Shaping a Minibinder Against the Nitrogenase Iron Protein

The target is the nitrogenase iron protein of Methanospirillum hungatei JF-1: MKQIALYGKGGIGKSTTSANLSAALVNRGLSVMQIGCDPKRDSTRMLMKGILIPTVLDLIRERGEENLTLDDVVFTGYKGVRCVEAGGPEPGVGCAGRGIIATFQLLERLSAFDEDIIVYDVLGDVVCGGFAMPMRKGYAQEIYLVTSGELMSLYAANNICKAISRISQNVRQVCRLGGVICNSRNLPDEEKLVGAFASEVGSKIIAYIPRSGLVQYAELNNQTVIEFAPDSSLSATYQSLAEEIMTNTDFVIPKPLEIEELEKLARSYLPTIDHQGINH

The starting design is a helical minibinder of 68 residues: MSYLYSLINAAIDQDPRAAARAYRKLRRKGMTSQQIADEVEKILEYNKAKLPQAFVERIEALIAKLRQ

The two are predicted to dock like this:
Amino acid sequence: MKQIALYGKGGIGKSTTSANLSAALVNRGLSVMQIGCDPKRDSTRMLMKGILIPTVLDLIRERGEENLTLDDVVFTGYKGVRCVEAGGPEPGVGCAGRGIIATFQLLERLSAFDEDIIVYDVLGDVVCGGFAMPMRKGYAQEIYLVTSGELMSLYAANNICKAISRISQNVRQVCRLGGVICNSRNLPDEEKLVGAFASEVGSKIIAYIPRSGLVQYAELNNQTVIEFAPDSSLSATYQSLAEEIMTNTDFVIPKPLEIEELEKLARSYLPTIDHQGINH
Amino acid sequence: MSYLYSLINAAIDQDPRAAARAYRKLRRKGMTSQQIADEVEKILEYNKAKLPQAFVERIEALIAKLRQ
Repeated sequence: MKQIALYGKGGIGKSTTSANLSAALVNRGLSVMQIGCDPKRDSTRMLMKGILIPTVLDLIRERGEENLTLDDVVFTGYKGVRCVEAGGPEPGVGCAGRGIIATFQLLERLSAFDEDIIVYDVLGDVVCGGFAMPMRKGYAQEIYLVTSGELMSLYAANNICKAISRISQNVRQVCRLGGVICNSRNLPDEEKLVGAFASEVGSKIIAYIPRSGLVQYAELNNQTVIEFAPDSSLSATYQSLAEEIMTNTDFVIPKPLEIEELEKLARSYLPTIDHQGINH
Repeated sequence: MSYLYSLINAAIDQDPRAAARAYRKLRRKGMTSQQIADEVEKILEYNKAKLPQAFVERIEALIAKLRQ
């Protein structure tokens, strides 16, 4: 059983990447579970025909944990992908990661971890201990960073590298960085910048996902790109990502950058701007 | 509860074999056809504004069939 986690800043397109990756993996004949570890509960929406499934945290609140079975918390989506949404507290109430901890505890009690591959779709930074739960022994061994060339996105990616490095100092922890996925924001020299970041932390870019309106069309039809446009070049990009992850043998303990080094790196790829604010 | 969503997905896909499998599992859990219809209707109403009209119509046809 392979267990992977995708981490990235909120709004970077991580859930789109996760859902298309899971669709590509199940199309390869693998059994797949996707676990949404994001309070927004929309990680699995495109795998479920646009239907929002109940969250584990809400079900615990309504029925009590002891009364829940696997059939209550695991939902079958696109081509048999098993879908789970952890949920989160109402805005302003408690730690956002509590739903993740409760979800993992319940899924363990129910013996739910029984697929060829488990994909954890995890909200960006590990400020709350619950968001680090997938990095713990027995869960995701391979961490993939979803980022763009935007400075705030690179800060979030670097913070995840710090978390992996810190957790790996615990001799019982086995999680490693598997690579960097660039979700393009169509910035100048973006792939070179993200590639340089990946190299500086000791890793590599494993996919460059170009910005495409096809994602919006697919999602307006309540489908992944894999389902909506299986013959598209974007679908081929997600299929290639699935192959890269399944064949990847290059895992590292990342070397996070100091903030000054990260800003210097980002500046080195900024075009020169004249006094009219126009740059080519 | 998950079999309710499997039944809905089968209706959207117009897949009567998948629908029959999900329906049988719901019946084995003790739900009547009317109870299944009521729960499907709740799920539809929660999601309706974000679903294509064709999906809504297929789910409504499922509900009508369950109530007959």

The site is built mostly from a target loop running from Met48 to Pro54, together with Asp71 and Asp72 in a helix, Phe75 and Thr76 in a strand, and the loop residues Arg41, Val74 and Asn222. All structures and binding outcomes here are computed predictions, and none has been measured.

In the binder's first helix, Ser2 hydrogen bonds to the backbone of target Asp71 and Val74, Tyr3 hydrogen bonds to Asp71, and Tyr5 lies against Met48, Ile51, Ile53, Pro54 and Phe75. Binder Asn9, Ile12 and Asp13 gather around target Lys49. Lys29 in the binder's second helix forms a salt bridge with Asp71, while Tyr46 and Asn47 in its third hydrogen bond to target Arg41 and the Leu52 backbone, respectively. Each variant is made from the current lead, initially the starting design, and compared with it. Mutations always refer to the binder.

The variant p.Asn9Glu/p.Ile12Trp ranks far worse. In the lead, both residues rest on target Lys49, and Asn9 also hydrogen bonds to the Thr76 backbone. After the change, no reliable bound arrangement emerges. Glutamate might pair with a lysine, but it cannot donate a hydrogen bond as asparagine can, and tryptophan needs much more room than isoleucine. Either mutation could be responsible.

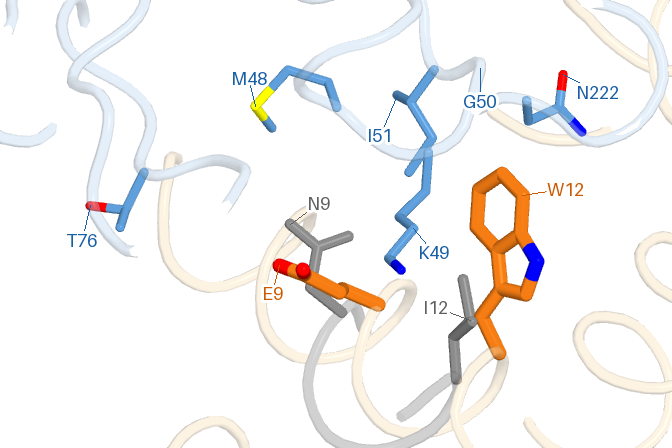
The p.Asn9Glu/p.Ile12Trp mutations near target Met48, Lys49, Ile51 and Thr76, with old side chains in gray, new ones in orange and target residues in blue. Only one of the repeated predictions is pictured each time, with dashes for its possible hydrogen bonds; only those that persist from model to model count as bonds in the text.

With p.Met1Leu, predicted binding is about the same. Met1, just ahead of the first helix, only grazes target Pro54, Leu59, Asp71, Asp72 and Phe75. Leucine settles more firmly against Leu59, Asp72 and Phe75, yet the closer fit brings no clear benefit, and the mutation is not kept.

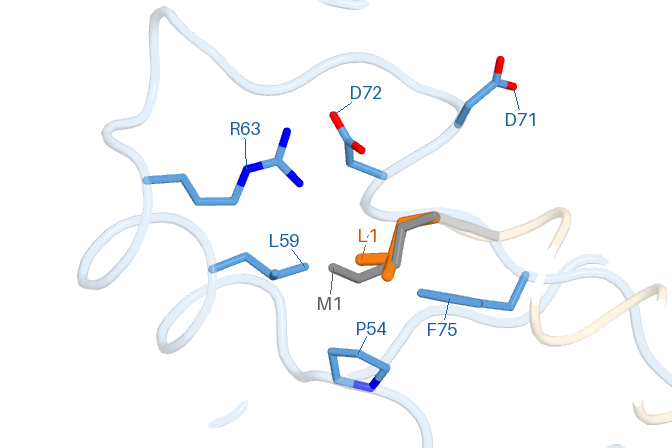
The p.Met1Leu mutation with target Pro54, Leu59, Asp71, Asp72 and Phe75.

The pair p.Asn9Leu/p.Pro52Ile is predicted to weaken binding greatly. Leu9 gives up the hydrogen bond to target Thr76 and lies against Met48 and Lys49. Binder Pro52, in a loop, brushes target Asn222, whereas isoleucine there makes no lasting contact. Elsewhere, binder Ile8 comes to rest on target Ile51, and Tyr3 loses its hydrogen bond to Asp71. Proline restricts the backbone, so replacing it may loosen the loop, but this variant cannot separate the two mutations.

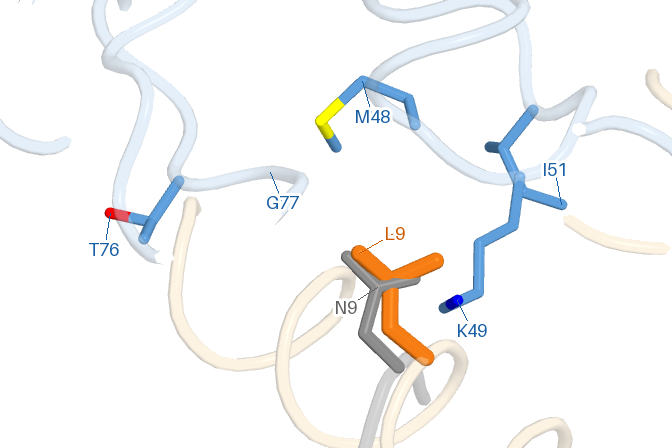
The p.Asn9Leu mutation with target Met48, Lys49, Ile51 and Thr76.

The mutation p.Ser6Ala ranks worse. Ser6, in the first helix, makes glancing contact with target Thr76. Alanine loses this, although binder Ser2 gains packing against Asp71. So faint a contact hardly explains the result, though a polar group may suit the space beside the threonine.

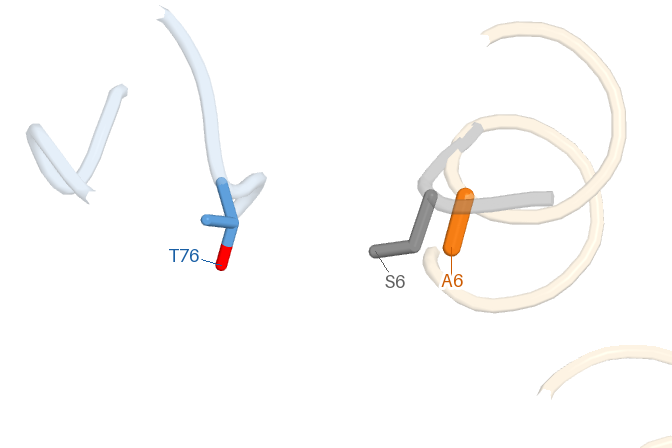
The p.Ser6Ala mutation beside target Thr76.

For p.Tyr5Trp/p.Pro52Lys, the prediction is much weaker binding. Tyr5 sits in the largely hydrophobic patch around target Ile51, Ile53 and Phe75, and Pro52 lies at the edge of the site by Asn222. The variant cannot be placed on the target with confidence. The larger indole ring may crowd the patch, or lysine may unsettle the binder loop, or both.

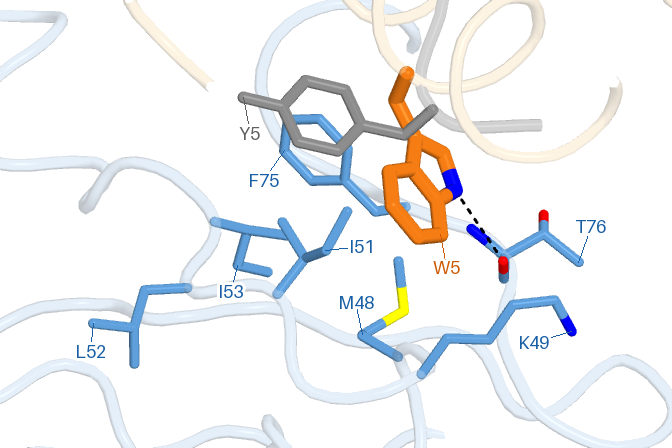
The p.Tyr5Trp mutation with target Met48, Ile51, Ile53 and Phe75.

The variant p.Tyr5Leu/p.Asn47Tyr also ranks far worse, and its position on the target is uncertain. Leucine is hydrophobic but lacks the reach and flat face of Tyr5. Asn47 rests on target Ile51 and hydrogen bonds to the Leu52 backbone, a short-range interaction that a long tyrosine is unlikely to reproduce. With both contacts altered, the loss cannot be assigned to either.

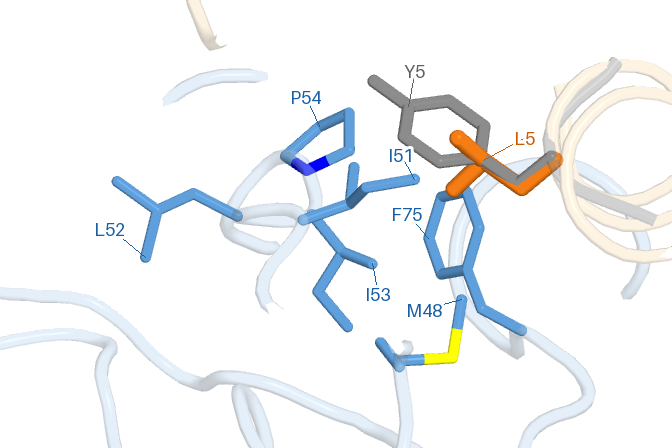
The p.Tyr5Leu mutation with target Met48, Ile51, Ile53, Pro54 and Phe75, the variant laid onto the earlier design's pose.

Trimming the first helix with p.Ile12Val leaves the ranking essentially unchanged. Valine, shorter by one carbon, still lies against target Lys49, although binder Tyr46 loses its hydrogen bond to Arg41. A small branched side chain appears sufficient here. The lead keeps Ile12.

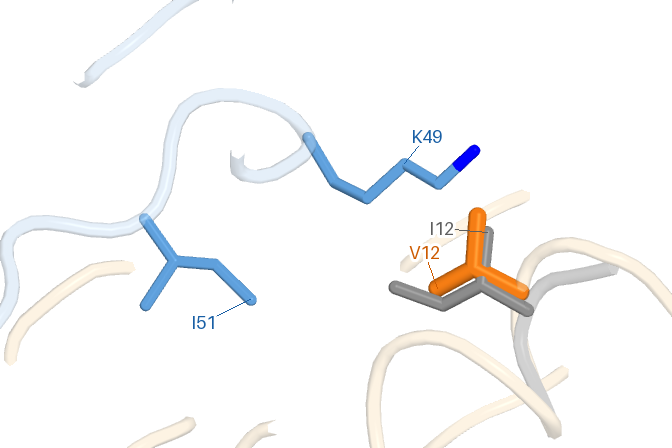
The p.Ile12Val mutation with target Lys49 and Ile51.

The combination p.Met1Lys/p.Asn47Met is predicted to weaken binding sharply, and it yields no dependable complex. Lysine brings a positive charge to a position that lightly touches target Asp71 and Asp72, which might seem favorable. Methionine, however, removes the amide with which Asn47 bonds to the target Leu52 backbone. That loss is a plausible cause, though neither mutation is tested alone.

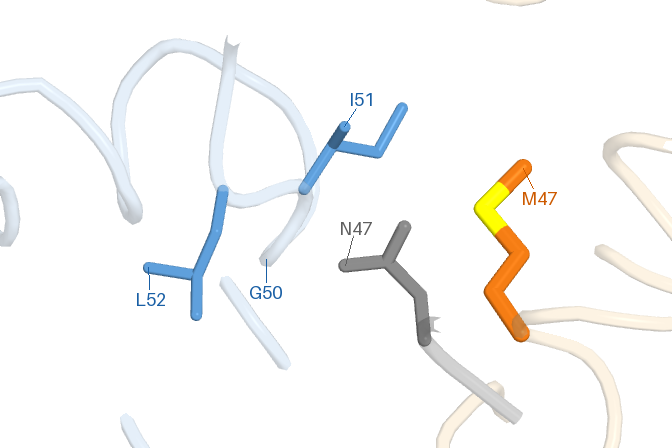
The p.Asn47Met mutation with target Gly50, Ile51 and Leu52.

On its own, p.Tyr5Met ranks far worse. The lead's aromatic ring spans the target patch from Met48 to Phe75, whereas with methionine the binder finds no convincing placement. This single change suggests that hydrophobicity is not enough, and that the patch favors the breadth and rigidity of tyrosine.

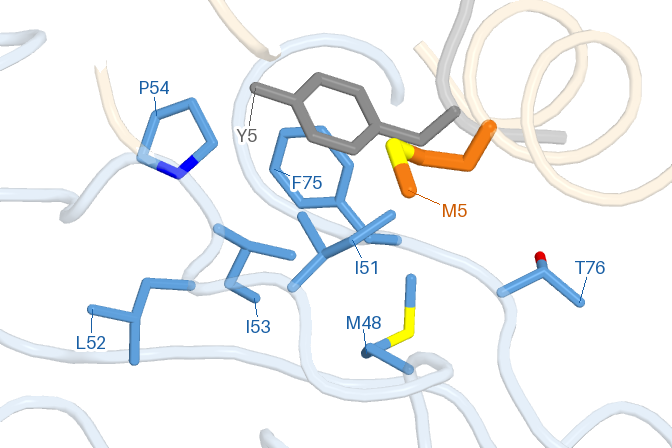
The p.Tyr5Met mutation with target Met48, Ile51, Ile53, Pro54 and Phe75.

Predicted binding hardly moves with p.Ile8Val. Ile8, in the first helix, only skims target Ile51, and valine packs against it more definitely despite being smaller. The position seems to tolerate either branched residue, and the lead stays as it is.

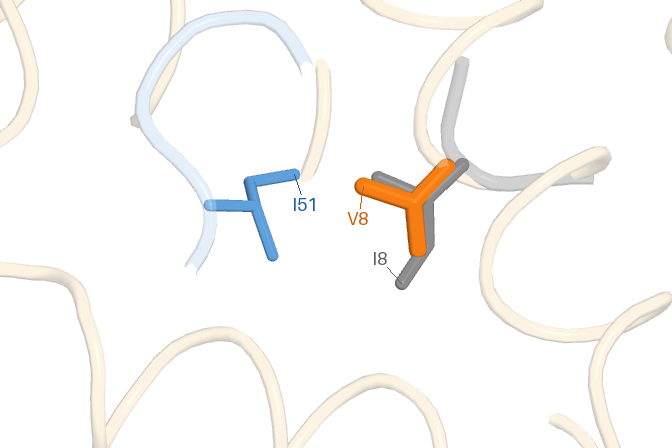
The p.Ile8Val mutation beside target Ile51.

The variant p.Met1Phe/p.Leu51Tyr ranks much worse. Both original residues make only light contact, Met1 near target Leu59 and Asp72, and binder Leu51, in a loop, near target Lys49, Gly50, Ile51 and Asn222. With aromatic rings at both positions, the bound arrangement becomes unreliable. One or both may be too bulky, since light contact does not guarantee spare room.

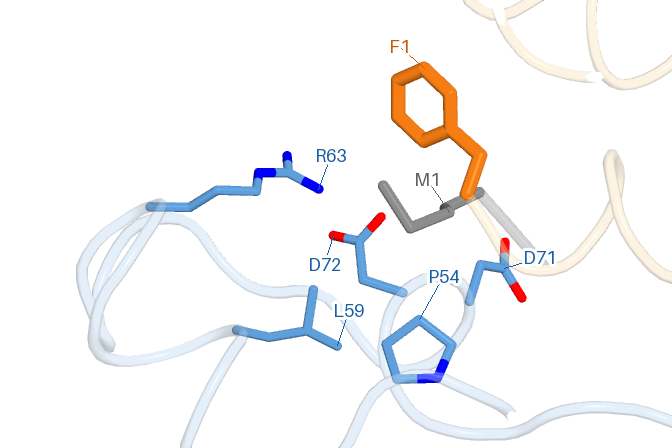
The p.Met1Phe mutation with target Pro54, Leu59, Asp71 and Asp72.

The mutation p.Met1Asn is predicted to strengthen binding. Asparagine no longer reaches target Pro54 or Leu59 and only brushes Asp71, Asp72 and Phe75, so added contact does not explain the gain. A small polar residue may suit these acidic neighbors, and asparagine often caps the start of a helix, but both explanations are inferences. This variant becomes the current lead.

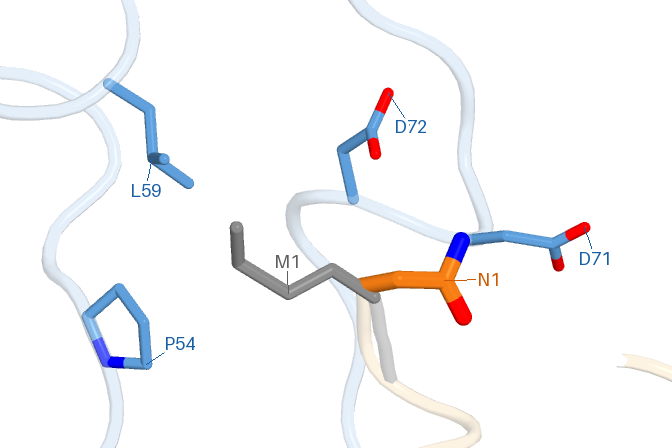
The p.Met1Asn mutation with target Pro54, Leu59, Asp71 and Asp72.

Against the new lead, p.Tyr3Arg ranks worse. Tyr3 both hydrogen bonds to target Asp71 and packs against it, and arginine replaces these interactions with a salt bridge. An exposed ion pair made by a flexible side chain may be worth less than the ring's fit, particularly as binder Lys29 already pairs with this aspartate.

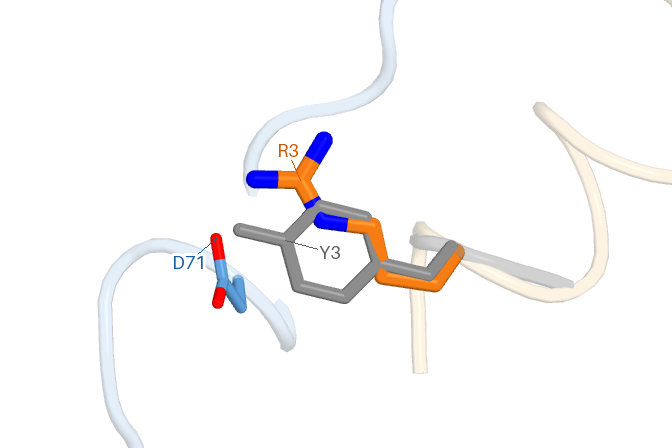
The p.Tyr3Arg mutation beside target Asp71.

Tested alone, p.Tyr5Trp is predicted to weaken binding severely. Tyr5 in this lead contacts target Ile51, Ile53, Pro54 and Phe75, while the tryptophan variant has no well-defined position on the target. Together with the methionine result, this suggests a patch that is selective for shape, where a larger aromatic ring serves no better than a flexible chain.

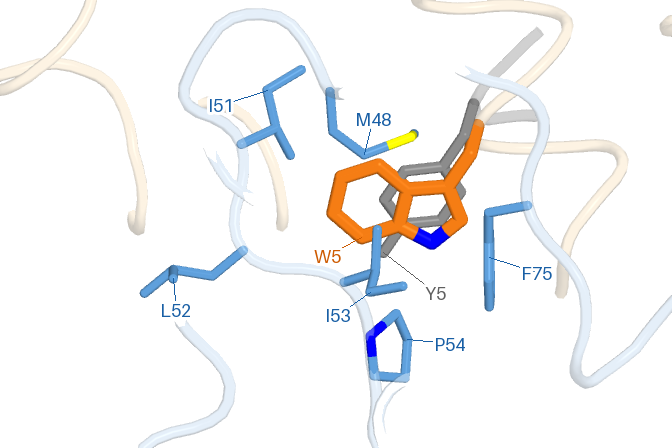
The p.Tyr5Trp mutation with target Met48, Ile51, Ile53, Pro54 and Phe75.

The variant p.Ile12Met/p.Pro52Ile ranks far worse and cannot be reliably placed. It replaces the branched residue on target Lys49 with a flexible one and removes the proline near target Asn222. Every variant lacking Pro52 has fared badly, which hints at a structural role, but each also carries another mutation.

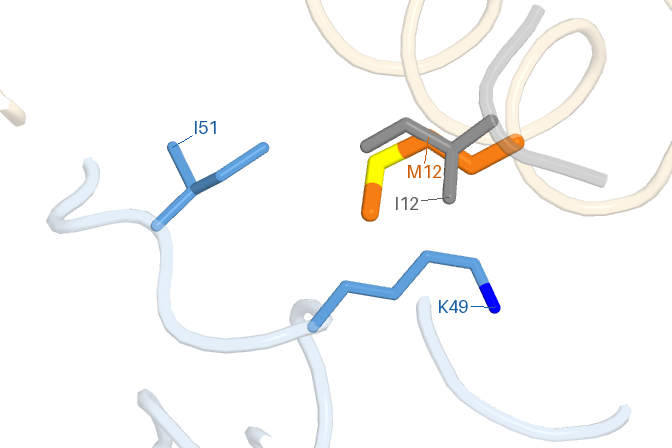
The p.Ile12Met mutation with target Lys49 and Ile51.

With p.Ser6Asp/p.Asn9Leu, binding is predicted to strengthen. Asp6 keeps the light touch that serine has on target Thr76. Leu9 again trades the Thr76 hydrogen bond for packing on Met48 while staying against Lys49, whose long carbon chain offers a hydrophobic surface. Binder Leu51 now rests on target Ile51, and Ser2 gains packing on Asp71 but loses its bond to the Val74 backbone.

Neither mutation can take sole credit. Leu9 is evidently acceptable in this setting, which casts suspicion on p.Pro52Ile in their earlier pairing, although the lead has also changed since then. Both mutations are carried forward, joining Asn1 in the current lead.

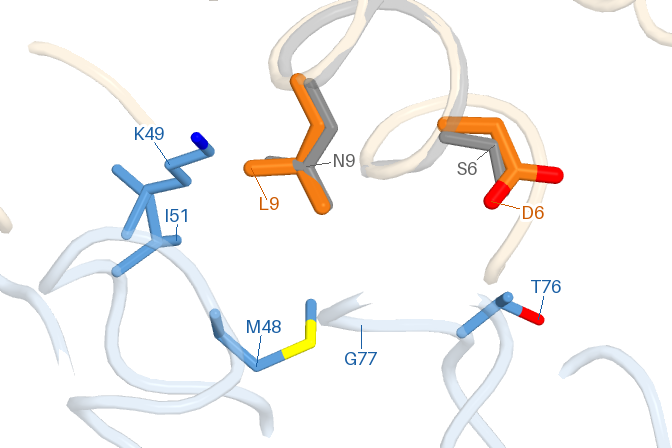
The p.Ser6Asp/p.Asn9Leu mutations with target Met48, Lys49, Ile51 and Thr76.

The pair p.Ile8Phe/p.Leu51Phe ranks far worse. Phe8 presses on target Ile51, which Ile8 only skims, and Phe51 keeps leucine's contacts with target Gly50 and Ile51. Binder Leu9 also reaches Ile51, and binder Lys50 gains a backbone hydrogen bond with Asn222. However, Lys50 now lies close to the similarly charged target Arg45, and Tyr5 loses contact with Met48. The rings may shift the binder enough to outweigh the added packing, though their separate effects are unknown.

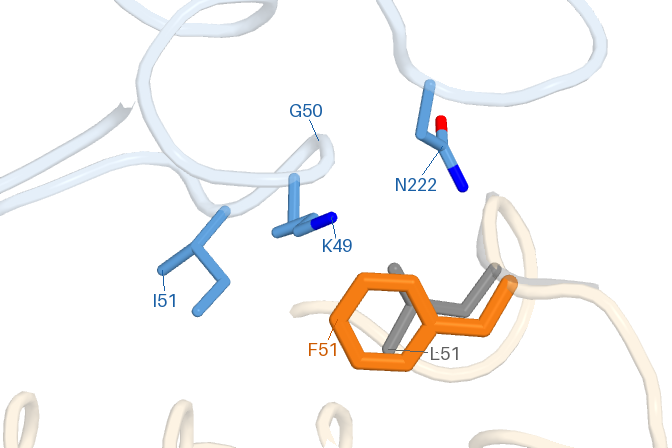
The p.Leu51Phe mutation with target Lys49, Gly50, Ile51 and Asn222.

The best design overall is p.Met1Asn/p.Ser6Asp/p.Asn9Leu, which ranks far better than the starting design and has a confidently predicted interface. Its sequence is: NSYLYDLILAAIDQDPRAAARAYRKLRRKGMTSQQIADEVEKILEYNKAKLPQAFVERIEALIAKLRQ

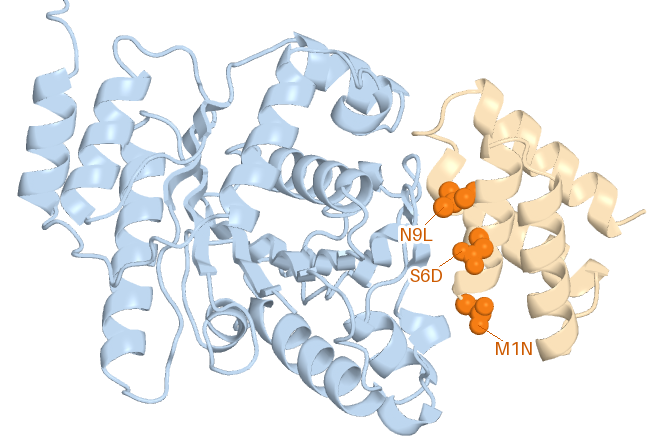
The whole final complex, with the target in pale blue, the binder in pale orange and the side chains that differ from the start as orange spheres.

For this target, the predictions favor tyrosine at binder position 5, fitted against target Met48, Ile51, Ile53, Pro54 and Phe75. Around target Asp71 they favor Tyr3, accompanied by Ser2 and Lys29, with a small polar asparagine at position 1. Target Met48 and Lys49 suit leucine at position 9, at least alongside Asp6, while isoleucine or valine at position 12 and the Asp13 salt bridge complete the contacts with Lys49. The best design also retains Tyr46 against target Arg41, Asn47 bonded to the target Leu52 backbone, and binder Leu51 against target Gly50 and Ile51.

The predictions argue most clearly against methionine or tryptophan at position 5, arginine at 3 and alanine at 6. On the less certain evidence of paired mutations, they also discourage replacing Asn47 or Pro52 and placing aromatic rings at positions 1, 8, 12 or 51. Throughout the site, they favor side chains that match the available shape over those that simply add contact.